# Nanobody substitutions against a Cytophagales AraC family regulator

The starting design was a 123-residue nanobody (VHH) that the prediction could not place with confidence on its target, an AraC family transcriptional regulator from Cytophagales. The target sequence may represent only one domain of that protein. All structures and outcomes here were computed, and none was confirmed by experiment.

Target sequence: MQSAPKNQPTRLYERYRQLIKAHLTDLVKGDAETMLDIEDFADQLCVHPTHLTNTVKAVTGTSACGVFQLEIGHVAKKLLTDRTRTVQEVAMQLDFEPSQFTKWFKRIYGITPKAFRQGQILKS

Starting nanobody: QVQLVESGGGLAKPGGSLRLSCVATGTTYDIDDMGWYRQAPGKDRELVAEILFTRTTKYADSVKGRFTISRDDAKNAVYLQMSDLKSEDTAVYYCNIDIFRAKASEGRFKEYWGQGTRVTVSS

Predicted structure:
Amino acid sequence: MQSAPKNQPTRLYERYRQLIKAHLTDLVKGDAETMLDIEDFADQLCVHPTHLTNTVKAVTGTSACGVFQLEIGHVAKKLLTDRTRTVQEVAMQLDFEPSQFTKWFKRIYGITPKAFRQGQILKS
Amino acid sequence: QVQLVESGGGLAKPGGSLRLSCVATGTTYDIDDMGWYRQAPGKDRELVAEILFTRTTKYADSVKGRFTISRDDAKNAVYLQMSDLKSEDTAVYYCNIDIFRAKASEGRFKEYWGQGTRVTVSS
């Protein structure tokens, strides 16, 4: 069974998500040194940042920046399960000042990165 | 250039209602957190209500059950519905937004404030 063709806003959103994931992969591997931002993704997609922002809101109900932050959070959680890295090393790998990373992570997830790691370690 | 346009303040009687609105213009970046602060004469500015991009809300104890914060991301707007107003709610109310910038060189969090809208509650 073939899926129906996707419309232009859905295709732009999917390309945006793929660019985020590719960039975060490069950042984790050390192939990129700095975090990109919305205007960088818009440039790579050959669209104006306003069009990208409006498209993501229309397709997902979630801001373009919110989608990006949640993807960063997913990667951060995966890195935190690696016991060979300190929380500080995870933060710096993702181009965060460590105190900003802790504040940001706790704001999104309700617990510190250290507490998250402790909970995941106990479950394995 | 980011600008915050506040509206909806004014004079109310005790037990009355007002709705504050704040619209952000001049940004291509999504707004992360939005909120309302207030400052009564001779007092420090205090948080009234805050709403995150995840829709998580926080209220000052003094306004819980009486005030409701909401946001409309399509309009880059934040609202404060104020009900059961009391004389203690008399203050200048300030819209506040926070824009997350992923690039560290741009400043990770950028905060913006409105000019304030006056709310007076008196008999």

Residues are numbered sequentially along each chain, without an antibody numbering scheme. Every substitution was made in the nanobody, and each mutant was compared with the working design, meaning the best one up to that point.

## 1. D30->N

D30->N left predicted binding about the same. It replaced a CDR1 carboxylate with a neutral amide of similar size. Neither version settled into a reliable pose, so the comparison said little about this position, and the starting sequence remained the working design.

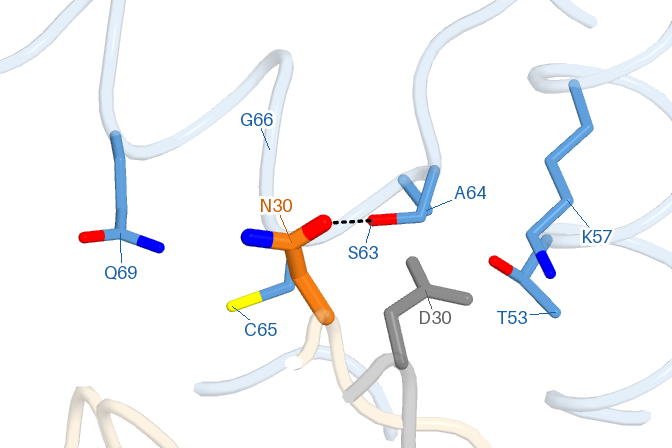
D30->N is shown with target T53, K57, S63 and C65, with the old side chain in gray, the new one in orange and target residues in blue. In every panel, a dashed line is a polar contact in that particular model; the discussion ignores those that don't recur across predictions.

## 2. A102->G

With A102->G, the modelled interaction got stronger. The nanobody could now be placed, with G102 in CDR3 lightly brushing the target loop of M35, L36 and D37. Glycine has no side chain and allows unusual backbone angles, which may have helped CDR3 approach that loop. The substitution joined the working design.

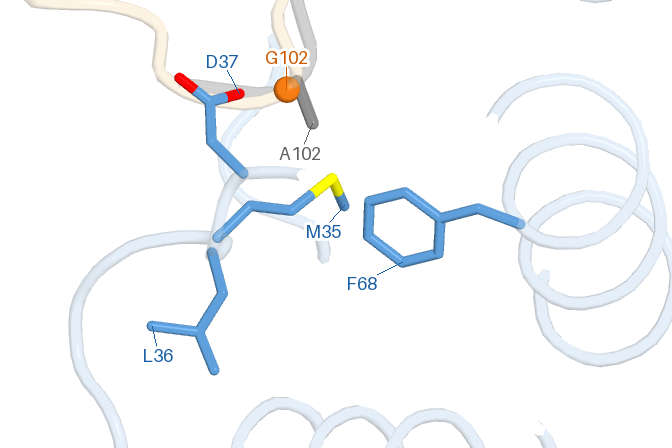
A102->G is shown with target M35, L36, D37 and F68.

## 3. G102->N

G102->N came out behind in the prediction. The light contact with target M35, L36 and D37 gave way to an uncertain placement, as with alanine earlier. This suggested that the spot had little room for a side chain or needed glycine's flexibility. G102 stayed.

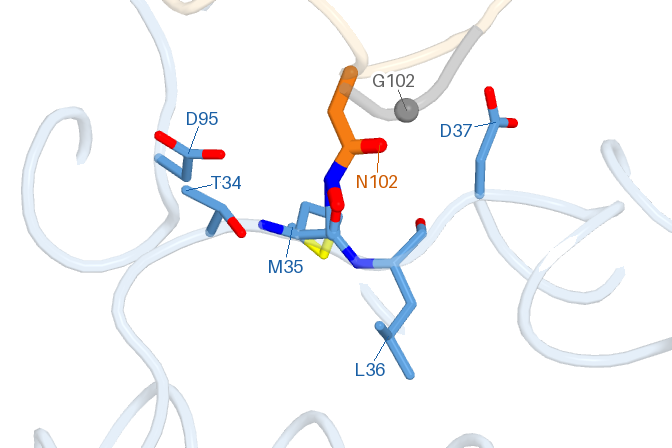
G102->N is shown with target M35, L36, D37 and D95.

## 4. D32->N

D32->N was predicted to strengthen binding greatly, and it was carried forward. Both residues at this CDR1 position hydrogen-bonded to target Q69. Elsewhere, nanobody R101 came to rest against target D37, while nanobody D98 lost a salt bridge to target R107 and nanobody F100 left target F68.

These contacts did not explain so large a gain. Possibly the amide, which can both donate and accept hydrogen bonds, kept the link to Q69 without the cost of partly burying a charge.

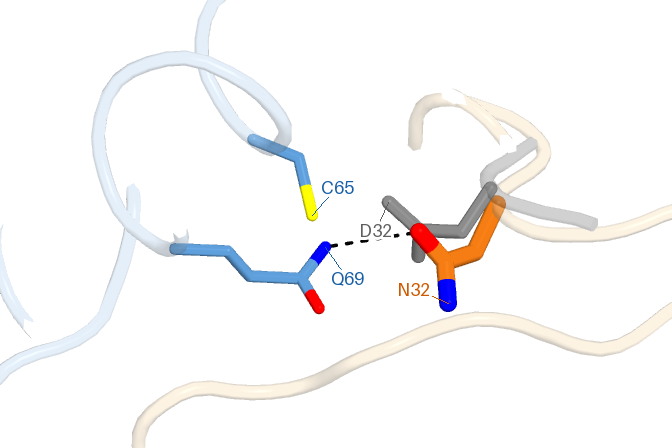
D32->N is shown with target C65 and Q69.

## 5. D30->E

The modelled interaction got weaker with D30->E. In the working design, D30 lay against target T53, S63 and C65, formed a salt bridge with K57, and hydrogen-bonded to T53 and the backbone of A64 and C65. Glutamate kept much of this and added a hydrogen bond to S63, but lost the links to K57 and A64. Nanobody E50 also lost its salt bridge to target R107, although nanobody D98 gained one. The longer side chain probably fitted the site less precisely, and D30 was retained.

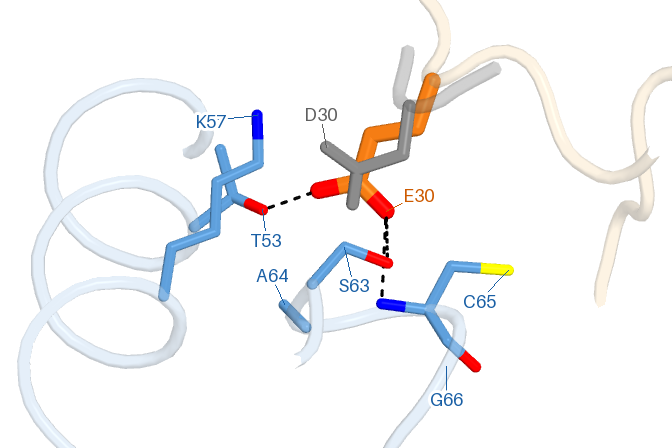
D30->E is shown with target T53, K57, S63, A64 and C65.

## 6. Y29->F

Y29->F fell far behind in the prediction and was dropped. Y29 in CDR1 had leaned on target E39 and hydrogen-bonded to it, whereas phenylalanine made no lasting contact. The pose shifted, and nanobody D30 lost target T53 and K57 while gaining hydrogen bonds to S63. Since the two rings differ only by a hydroxyl, that group's bond to E39 probably helped hold CDR1 in position.

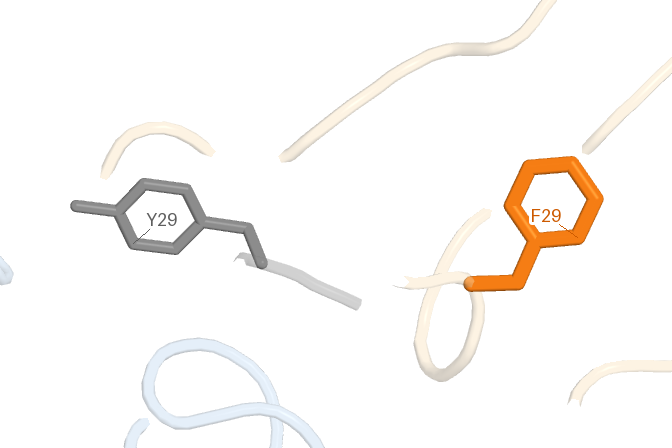
Y29->F is shown with the old binder laid onto the new pose, and no target residue is near enough to be drawn.

## 7. R108->G

R108->G was predicted to weaken binding sharply. This CDR3 arginine had formed a salt bridge with target D95 and a hydrogen bond to its backbone, and glycine offered nothing in their place. Nanobody R101 and K103 found new bonds along the target's L36 to I38 stretch, but nanobody D30 and F100 lost touch with target C65. The long, positive side chain appeared to be an anchor, and it was kept.

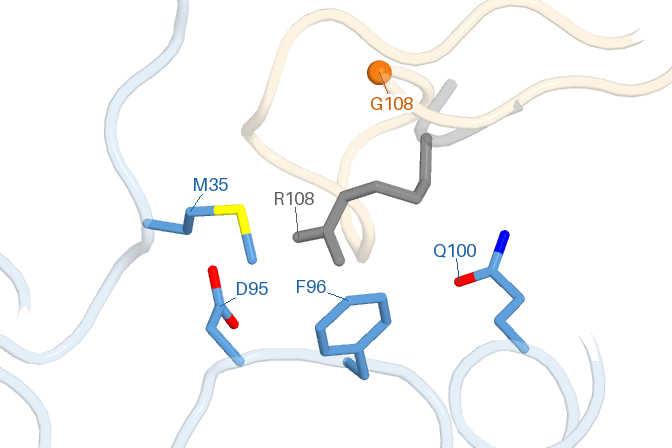
R108->G is shown with target M35, D95, F96 and Q100.

## 8. L52->E

L52->E made the modelled interaction much weaker. The CDR2 leucine had rested against target R107, and glutamate only grazed it, forming no salt bridge despite the opposite charge. Nanobody E50 and D33 already offered acidic groups to that arginine, so a nonpolar surface for its side chain was probably more useful than another carboxylate. L52 remained.

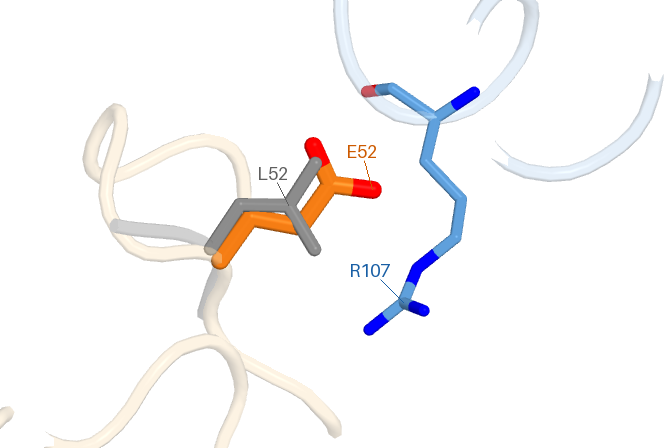
L52->E is shown with target R107.

## 9. A104->M

A104->M came out behind in the prediction. The CDR3 alanine had only skimmed target D95, while methionine lay against target F96 and E97. However, nanobody D30 lost its contacts with target C65, and nanobody F109 parted from target Q100. The added bulk may have gained local contact at the expense of the wider fit, so alanine was kept.

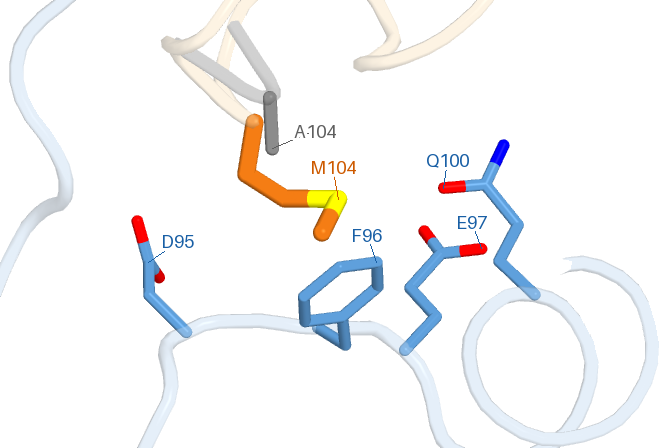
A104->M is shown with target D95, F96, E97 and Q100.

## 10. D33->P

Predicted binding became far weaker with D33->P. Proline still touched target R107 but could not reproduce the salt bridge made by this CDR1 aspartate. The pose moved, separating nanobody Y29 from target E39 and breaking the hydrogen bond from nanobody D30 to target T53. The lost charge, proline's backbone constraint or both could have been responsible. The working design was unchanged.

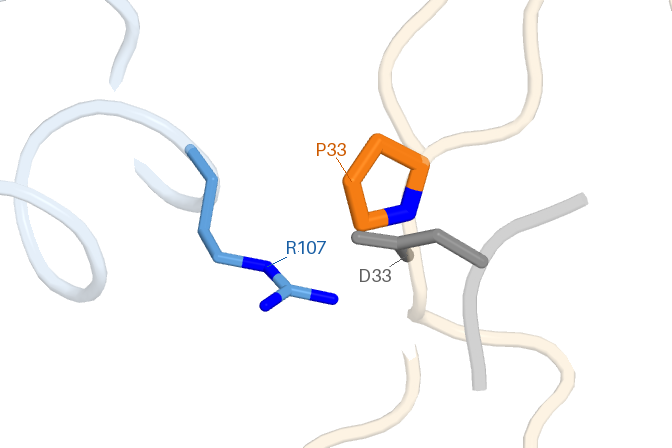
D33->P is shown with target R107.

## 11. G102->L

G102->L weakened the modelled interaction by a wide margin. In the working design, the backbone of G102 hydrogen-bonded to target D37. Leucine lost that bond and pressed against target D37, I38, C65 and F68, while nanobody Y29 and D30 lost contacts with target E39 and T53, respectively. Together with the alanine and asparagine results, this suggested that a side chain here interfered with the close approach of the backbone. Glycine stayed.

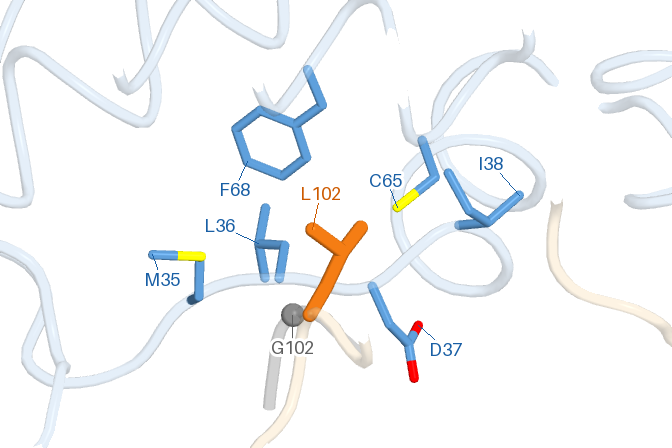
G102->L is shown with target D37, I38, C65 and F68.

## 12. D30->S

D30->S landed far behind in the prediction and was discarded. Serine touched only target S63, giving up the salt bridge to K57 and the hydrogen bonds to T53, A64 and C65. With glutamate also behind, the site seemed to need aspartate's reach and probably its charge. The earlier tie with asparagine came before any reliable pose and could not settle the question of charge.

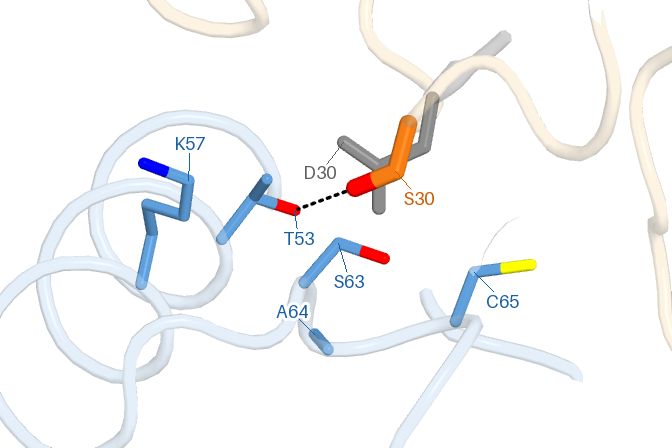
D30->S is shown with target T53, K57, S63, A64 and C65.

## 13. F109->L

F109->L was predicted to weaken binding. The CDR3 phenylalanine had lain against target Q100 and W104. Leucine touched target K103 and W104 and made a backbone hydrogen bond to Q100, but nanobody D30 lost target C65 and nanobody R101 came away from target D37. A flat aromatic ring may have seated CDR3 better beside the tryptophan, although the local contacts alone did not show why. F109 was retained.

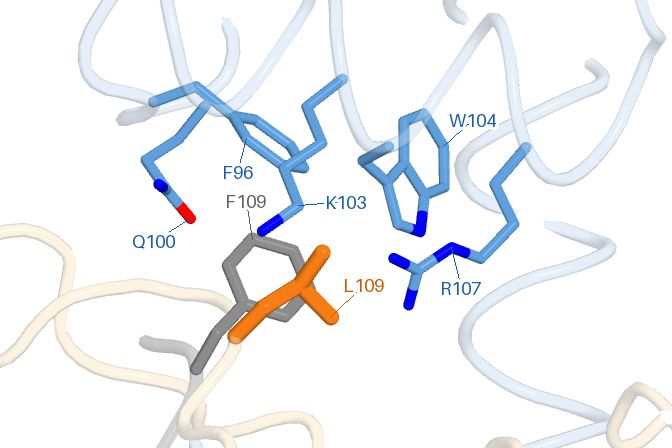
F109->L is shown with target Q100, K103 and W104.

## 14. D98->N

D98->N came out ahead in the prediction and entered the working design. The CDR3 aspartate had no consistent target contact, and asparagine only brushed target R107. The visible gain was elsewhere, as nanobody F100 settled against target W104. That contact had also appeared in mutants that fell behind, so it was not a sufficient explanation. Removing a charge that lacked a steady partner may have helped.

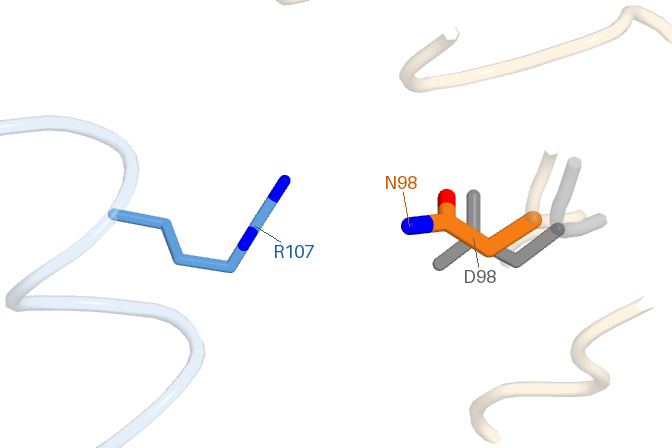
D98->N is shown with target R107.

## 15. E50->P

The modelled interaction got weaker with E50->P. The CDR2 glutamate had formed a salt bridge with target R107, while proline made no sustained contact. No other contacts were seen to change, which pointed to the lost charge pair, though proline might also have strained the backbone. E50 stayed.

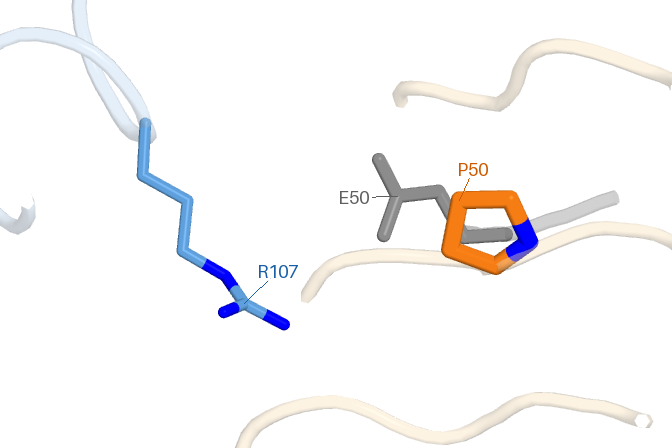
E50->P is shown with target R107.

## 16. K103->R

K103->R made no appreciable difference to predicted binding. Both CDR3 side chains lay against target D37 and formed a salt bridge with target D40. The arginine mutant added a backbone hydrogen bond to D37, without evident benefit. Either long, positive residue seemed to suit this acidic patch, and the working design kept lysine.

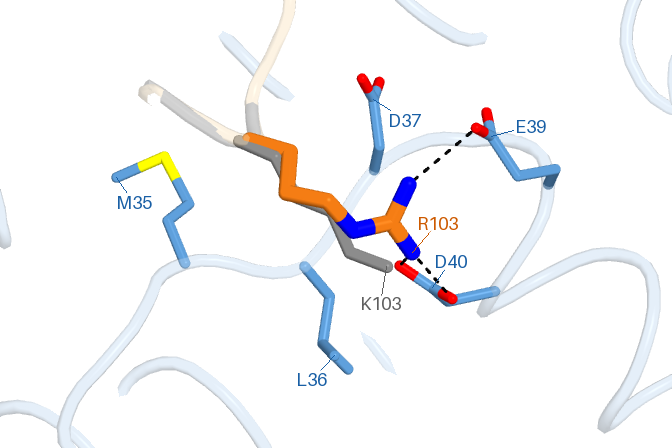
K103->R is shown with target L36, D37, E39 and D40.

## The resulting design

The best design overall carried D32->N + D98->N + A102->G. It came out far ahead of the starting nanobody in the prediction, and its interface was modelled with confidence.

Final nanobody: QVQLVESGGGLAKPGGSLRLSCVATGTTYDINDMGWYRQAPGKDRELVAEILFTRTTKYADSVKGRFTISRDDAKNAVYLQMSDLKSEDTAVYYCNINIFRGKASEGRFKEYWGQGTRVTVSS

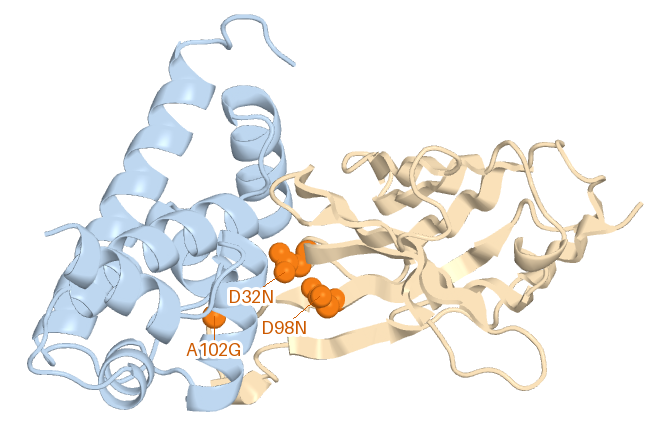
The whole final complex is shown with the target in pale blue, the binder in pale orange and the side chains that differ from the start as orange spheres.

## What the target wants from a binder

The predictions favored precisely fitted polar groups in CDR1. Nanobody Y29 supplied a hydroxyl for target E39, D30 placed a short acidic side chain among target T53, K57, S63 and C65, and N32 offered a neutral amide to target Q69. Around target R107, the preferred arrangement was acidic residues at nanobody positions 33 and 50, a nonpolar leucine at 52 and a neutral asparagine at 98.

In CDR3, the predictions favored glycine at 102 beside target D37, lysine or arginine at 103 for target D40, a small residue at 104, arginine at 108 for target D95, and an aromatic ring at 109 against target W104.

Other contacts were present in the final model but were never tested by substitution. Nanobody R101 paired with target D37 and E39. Nanobody F53 lay against target G66, Q69, L70 and I108, and nanobody F100 against target C65, Q69, I72, F96 and W104.

The predictions argued against a side chain at nanobody position 102, extra bulk at 104, proline at 33 or 50, acidic residues at 32, 52 or 98, and changes to the length of D30 or removal of the Y29 hydroxyl. They favored preserving the CDR1 and CDR3 anchors together, since new contacts at one position often came with losses elsewhere.